Biochemist: The target is a helix-turn-helix domain-containing protein from the Terrabacteria group, possibly just one domain: MAEIAAFLASWQVDTQHVRERMYRAPTPRERERWHALWLLAQGWSANKVAELLERDAHTIGGWLAAFERDGPAGLTFEQTGGPPPPLGPRPRRD

The starting antibody Fv, numbered sequentially along each chain, is: VH: QVQLQQSGAELMKPGASVKISCKSTGYTITDNEMEWIKQRPGHGLEWIGEIFPKKGTANYNEKFKGKATFTADTSSNTAYMQLSSLTFEDSAVYYCARMVQEEGSFGLDYWGQGTSVTVSS VL: DIVMTQSPSSLSASLGGRVTITCKASQDINILLGWYQHRPGKGPRLLIHYAKLLQPGIPSRFSGGGSGRDYSFNISNLEPEDIATYYCLQFLYPVTFGGGTKLEIK

Folding the sequences together gives this model.
């Protein structure tokens, strides 16, 4: 849905940050995921993003869902066998 | 209509500094990044870097760190590039260009007319 | 830095003809590439973005394609206004240009 800006803000990420991650990403696969997120943030439909990137729309939806769930870490891992995502900040006790 | 108007040609001596202006009309410079490009005869085009006027930050090509400095004056809607410690290799035409990133358009959609800098003793 | 190898460096073709220009990147650039027309004494003009998408107002006789490292650009039905130098440009940091292709029309 077109609530991408709210999801970015909830992870303290703006569109410039997404673009910089895209231009500086270390692998083509990570760049592609950031590119897809950036295009969605610009208002492209998932179908148009899929057409441009030559992926199916289900794949695009999966990358968006991974970002919604895990933030930036959701886009930097491509398979379950890779390194675990970074742990979040430990809650303060007391 | 968007237009980028650059300052005029400069004849400079080695070791001097020059400041090139790029005045924007038809849009507000804080809405887009501004790119700077060098064209030497026979050497094609080189990206110098970009400024993000909204945040006041810049990305420089490593080759031009210490040579080029970008600033922007939002009140006059004008971006600037200063070149320091000029050498004969700085003789070139310099362009500013607007970066656009929107549905239906991506890239350097409007360019200034170019500013010729000639360094000679 | 990503090297963009543009071929050919110059071309001569007839009015109404067709030309093809290529750019090969030294690594995968994920279609983050555009094609620009540069006439002497003027600023360059953006023709094609994302390797294959036509800018608004640009005639459909210009086209582009490719992915990964290999990109192509075509002009069909050549007109006298097409006399220019053409460049590819990739947007990963640092941004780099192809060496240019000077087009002449006889």

Where do they meet?

Structural biologist: Mostly on the target's helices. The heavy chain covers target Gln16, Arg19 and Trp38, the light chain covers target Pro28, Arg31, His35 and Leu52, and both touch target Tyr23. Every structure and outcome here is computed, and none is confirmed by experiment.

Biochemist: Is a variant with heavy Gln101→Asp, light Leu92→Glu and light Tyr93→Leu likely to gain or lose affinity?

Structural biologist: It is predicted to lose affinity, so the starting design remains the incumbent. The original residues touch target Arg19, Tyr23, Arg24, Arg31 and Trp38. The variant cannot be placed reliably, leaving the cause open.

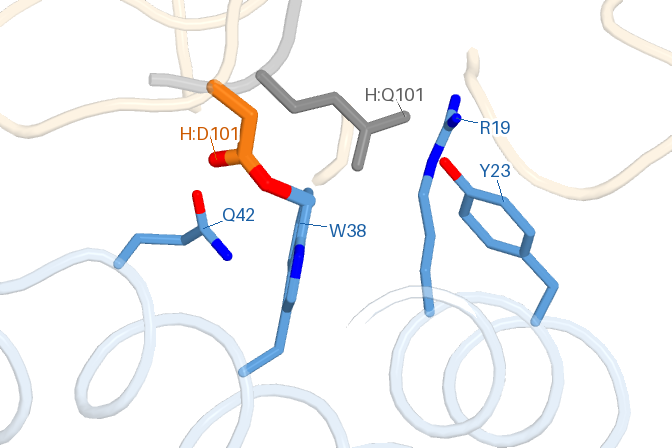
Heavy Gln101→Asp near target Arg19 and Trp38, with the old side chain gray, the new orange and target residues blue. These views use one predicted model apiece and draw its polar contacts as dashes; the text counts only contacts that most of the models share.

Biochemist: Does heavy Phe52→Tyr make the association less stable?

Structural biologist: No, predicted stability is about the same, and the incumbent stays. Either ring rests against target Gln16, so the hydroxyl seems to add little.

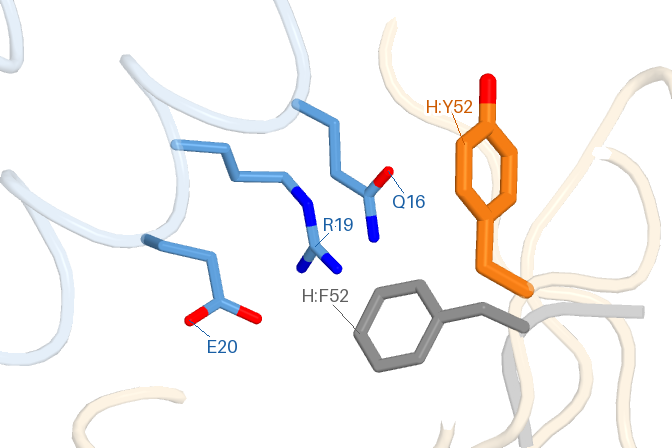
Heavy Phe52→Tyr beside target Gln16, Arg19 and Glu20.

Biochemist: Do heavy Lys55→His and light Lys52→Leu strengthen binding?

Structural biologist: No, modelled binding gets far weaker. Heavy Lys55 forms a salt bridge with target Asp14, which a mostly neutral histidine would struggle to keep, while light Lys52 touches target Leu52. Without a dependable structure, neither mutation can be singled out.

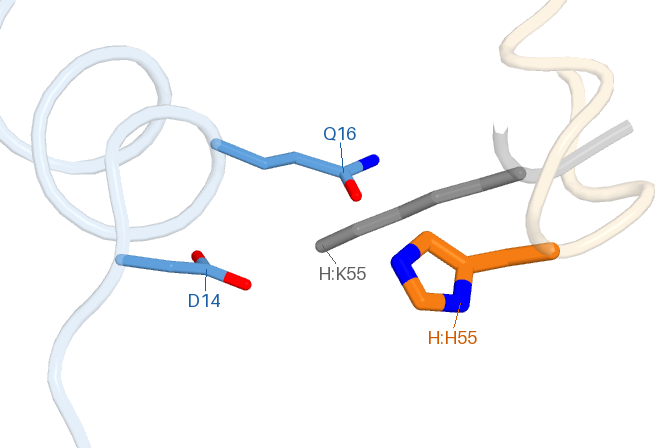
Heavy Lys55→His beside target Asp14 and Gln16.

Biochemist: Could light Leu92→Ile and Val95→Trp cost the binder some grip?

Structural biologist: No, the predicted grip tightens, and both are carried forward. In CDR-L3, Ile92 keeps target Arg31 but gives up target Tyr23, which Trp95 now reaches where valine made no steady contact. The larger ring may fill spare room, though the mutations aren't tested separately.

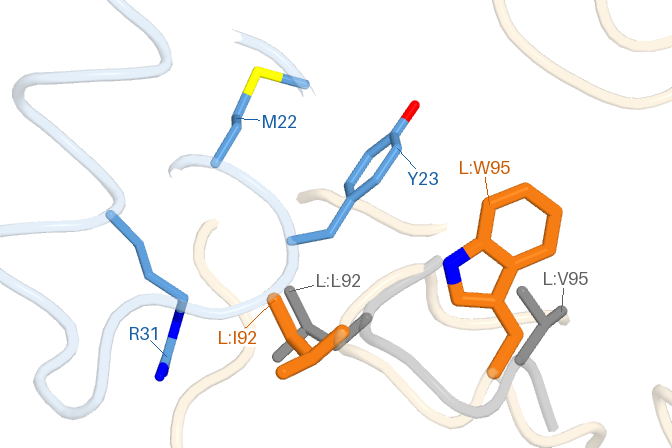
Light Leu92→Ile and Val95→Trp with target Met22, Tyr23 and Arg31.

Biochemist: What happens to binding with heavy Phe52→Arg and light Leu32→Ser?

Structural biologist: It is expected to fall sharply. Heavy Arg52 puts positive charge near target Arg19, and light Ser32 loses most of leucine's packing against target Met22 and His35. Repulsion and lost packing could both contribute.

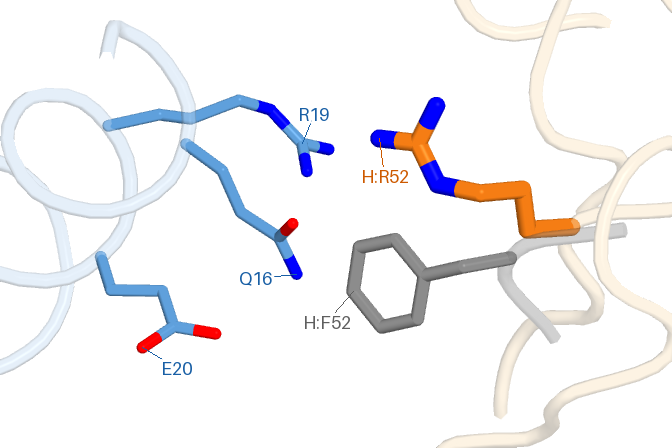
Heavy Phe52→Arg beside target Gln16, Arg19 and Glu20.

Biochemist: Do heavy Met99→Phe and Glu103→Ser make a better or worse binder?

Structural biologist: A worse one, by prediction. In CDR-H3, Phe99 presses on target Tyr23, which methionine only grazes, and position 103 gains a backbone hydrogen bond to target Gln42. But light Trp95 loses that tyrosine, suggesting the rings compete for it.

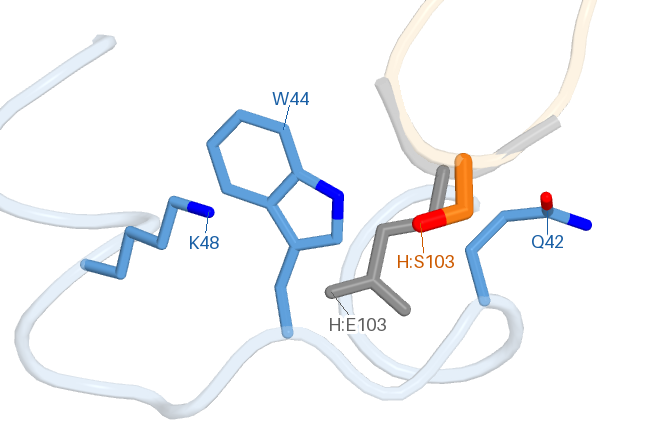
Heavy Glu103→Ser with target Gln42, Trp44 and Lys48.

Biochemist: Is light Lys52→Thr likely to gain or lose affinity?

Structural biologist: Likely neither; computed affinity holds, and lysine stays. Threonine only brushes target Leu52, so lysine's packing there appears dispensable.

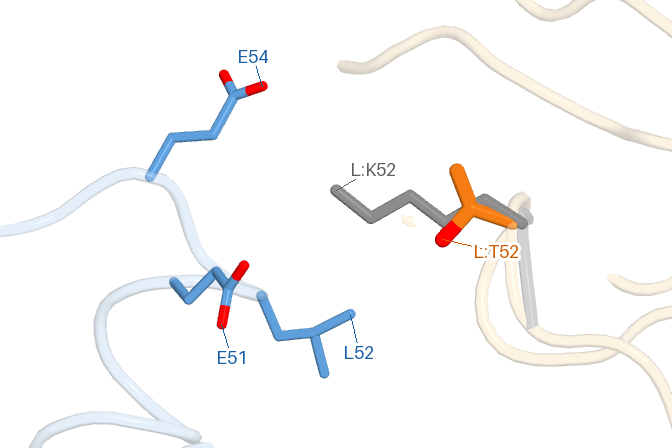
Light Lys52→Thr near target Glu51, Leu52 and Glu54.

Biochemist: Does heavy Lys55→Arg with light Asn30→Pro and Leu32→Phe destabilize the association?

Structural biologist: Yes, it is predicted to be much less stable. Light Asn30 hydrogen-bonds to target Arg31 and the backbone of target Pro28, which proline's side chain cannot do. That is only a possible cause, since three residues change and no trustworthy arrangement emerges.

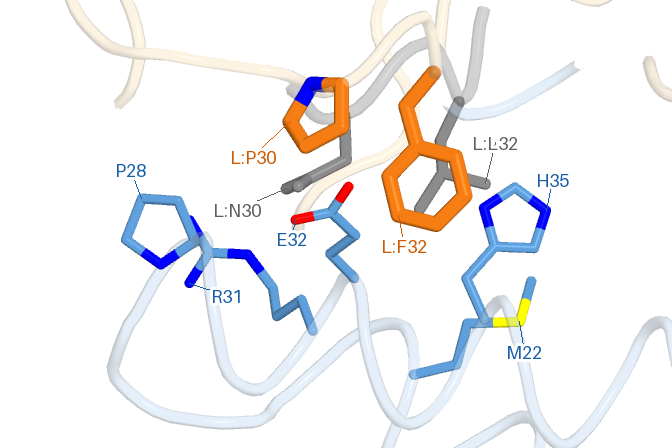
Light Asn30→Pro and Leu32→Phe with target Met22, Pro28, Arg31 and His35.

Biochemist: Do light Asn30→Arg, Leu32→Phe and Tyr50→Trp strengthen binding?

Structural biologist: Yes, modelled binding strengthens, giving a new incumbent. Light Arg30 trades asparagine's hydrogen bonds for a salt bridge with target Glu32, though it approaches positive target Arg55. Light Phe32 adds target Arg31 to its contacts, and light Trp50 gains target Met22 and Trp38 while leaving Leu39. The broader rings plausibly cover these helices better.

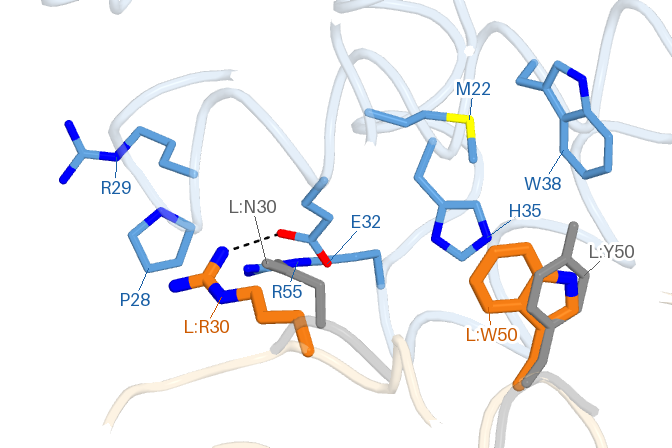
Light Asn30→Arg and Tyr50→Trp with target Glu32, His35, Trp38 and Arg55.

Biochemist: Could heavy Glu102→Tyr and light Arg30→Tyr cost some grip?

Structural biologist: Yes, the computed grip loosens greatly. Heavy position 102 hardly reaches the target either way. Light Tyr30 loses the salt bridge and the packing around target Pro28, making it the likelier cause.

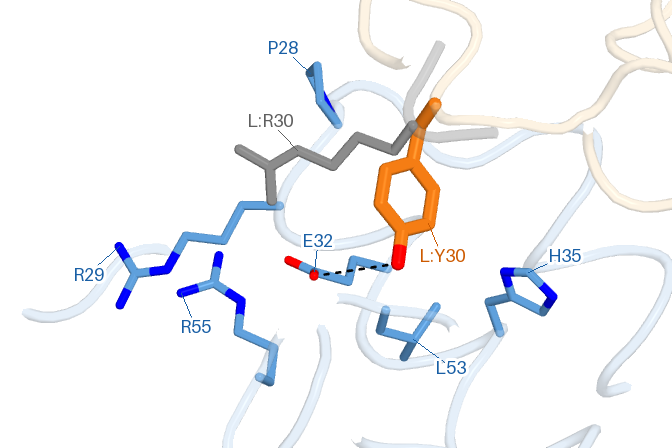
Light Arg30→Tyr near target Pro28, Glu32 and His35.

Biochemist: What happens to binding with heavy Phe52→Ser and light Leu53→Tyr?

Structural biologist: It is predicted to drop steeply. Light Leu53 lies against target Trp44 and Leu52, where tyrosine may be too bulky, and serine removes a ring near target Gln16. The variant's placement is too uncertain to confirm either explanation.

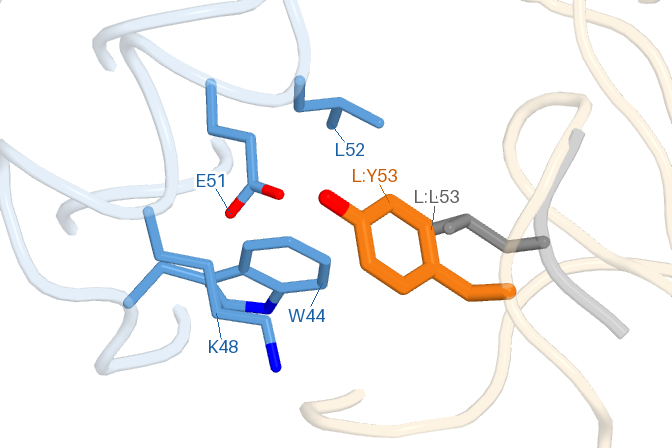
Light Leu53→Tyr near target Trp44 and Leu52.

Biochemist: Would light Arg30→Asn make a better or worse binder?

Structural biologist: A better one in the prediction, and it becomes the incumbent. Asparagine restores the hydrogen bonds to target Pro28 and Arg31, apparently worth more than a salt bridge with a like charge nearby. The earlier round's gain therefore probably comes from light Phe32, Trp50 or both.

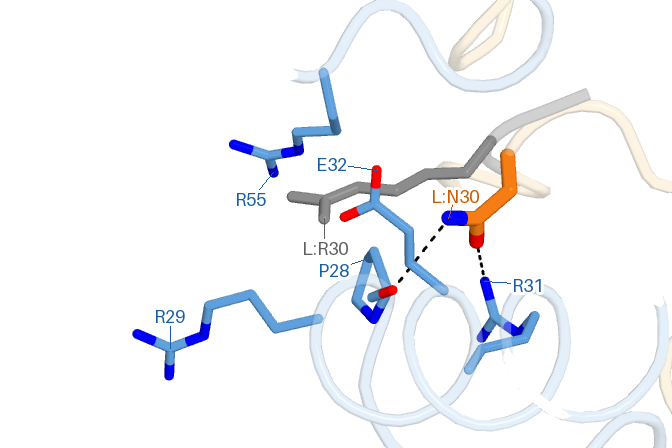
Light Arg30→Asn with target Pro28, Arg31, Glu32 and Arg55.

Biochemist: Is heavy Phe52→Leu with light Lys52→Ser and Phe91→Leu likely to gain or lose affinity?

Structural biologist: It is expected to lose affinity. Heavy Leu52 still meets target Gln16, light Leu91 still meets target Tyr23, and light position 52 stays marginal, so the contacts don't explain the loss.

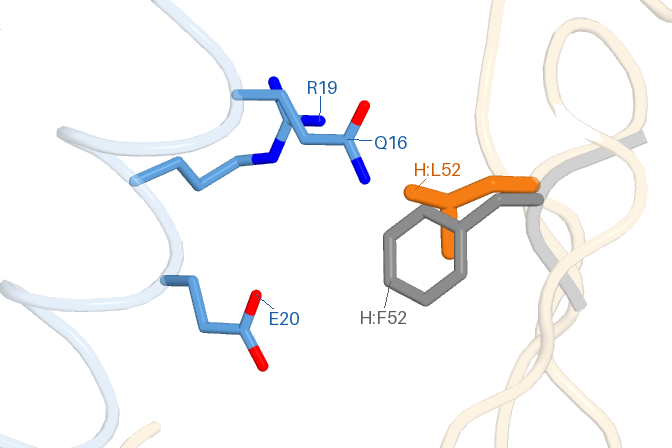
Heavy Phe52→Leu beside target Gln16, Arg19 and Glu20.

Biochemist: Do heavy Phe52→Leu and Asn59→Asp with light Phe91→Asn make the association less stable?

Structural biologist: Yes, modelled stability falls. Heavy Asp59 turns a hydrogen bond with target Arg24 into a salt bridge, but heavy Leu52 and light Asn91 only skim target Gln16 and Tyr23, respectively. Lost packing may outweigh the new charge pair.

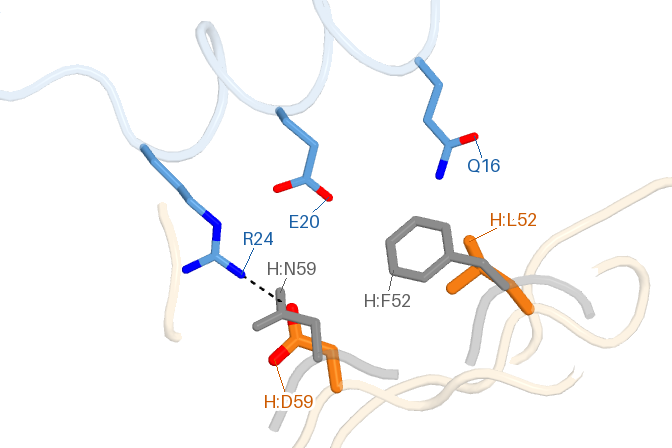
Heavy Phe52→Leu and Asn59→Asp with target Gln16, Glu20 and Arg24.

Biochemist: Does heavy Lys55→Tyr with light Ile29→Thr and Asn30→Ser strengthen binding?

Structural biologist: No, predicted binding weakens. Heavy Tyr55 keeps target Gln16 but loses the salt bridge to target Asp14, while light Ser30 keeps target Arg31 but loses Pro28. Either loss could matter; light position 29 remains peripheral.

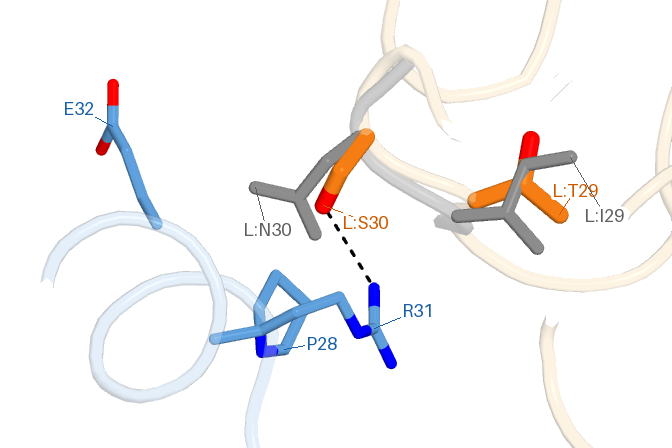
Light Asn30→Ser and Ile29→Thr near target Pro28, Arg31 and Glu32.

Biochemist: Could heavy Gln101→Glu and light Tyr93→Phe cost some grip?

Structural biologist: No, the computed grip tightens, and both join the incumbent. Heavy Glu101 forms a salt bridge with target Arg19 and retains the hydrogen bond to target Tyr23. Light Phe93 keeps tyrosine's contacts, so added charge at glutamine's length is a plausible explanation, though not isolated.

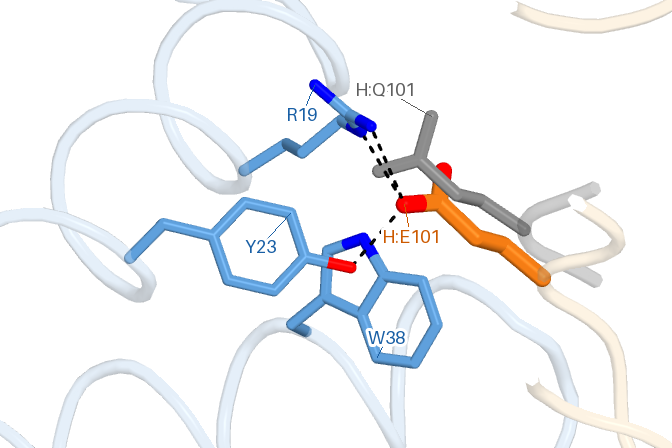
Heavy Gln101→Glu with target Arg19, Tyr23 and Trp38.

Biochemist: What happens to binding with light Phe32→Leu and Phe93→Pro?

Structural biologist: It is predicted to fall a long way. Light Leu32 keeps target Met22 but loses target Tyr23, Arg31 and His35. Light Pro93, lacking an amide hydrogen, loses the backbone hydrogen bond with target Tyr23. Both may contribute.

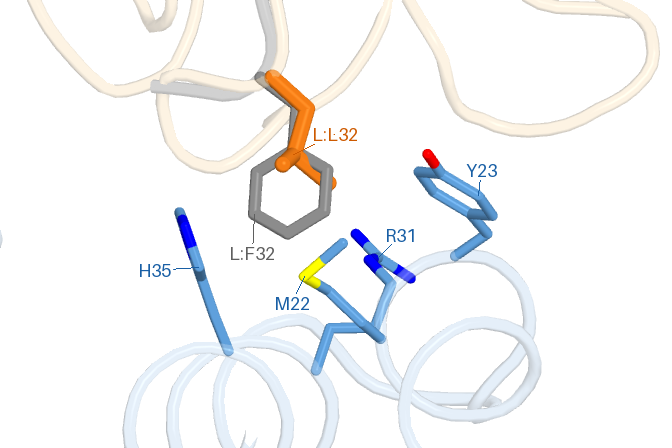
Light Phe32→Leu with target Met22, Tyr23, Arg31 and His35.

Biochemist: Which design is best overall?

Structural biologist: The one carrying heavy Gln101→Glu and light Leu32→Phe, Tyr50→Trp, Leu92→Ile, Tyr93→Phe and Val95→Trp. It is predicted to bind far better than the start, with a confidently modelled interface.

Its sequence is: VH: QVQLQQSGAELMKPGASVKISCKSTGYTITDNEMEWIKQRPGHGLEWIGEIFPKKGTANYNEKFKGKATFTADTSSNTAYMQLSSLTFEDSAVYYCARMVEEEGSFGLDYWGQGTSVTVSS VL: DIVMTQSPSSLSASLGGRVTITCKASQDINIFLGWYQHRPGKGPRLLIHWAKLLQPGIPSRFSGGGSGRDYSFNISNLEPEDIATYYCLQFIFPWTFGGGTKLEIK

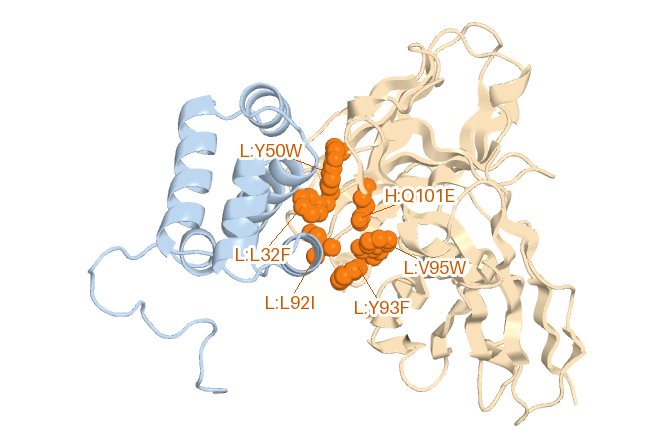
The final complex, with the target pale blue, the binder pale orange and side chains that differ from the start as orange spheres.

Biochemist: What does this target want from a binder?

Structural biologist: The predictions favor aromatic packing around target Tyr23, from light Phe32, Phe91, Phe93 and Trp95 and heavy Phe106. Light Trp50 covers target His35 and Trp38, and light Leu53 suits target Trp44 and Leu52.

They also favor well-placed polar partners: heavy Glu33, Glu50 and Glu101 around target Arg19, heavy Lys55 opposite target Asp14, and light Asn30 hydrogen-bonding to target Pro28 and Arg31.

Mostly on the evidence of combined mutations, they argue against positive charge near target Arg19, smaller residues at heavy 52 or light 32 and 91, and proline at light 30 or 93. A new salt bridge need not help if it costs existing hydrogen bonds or packing.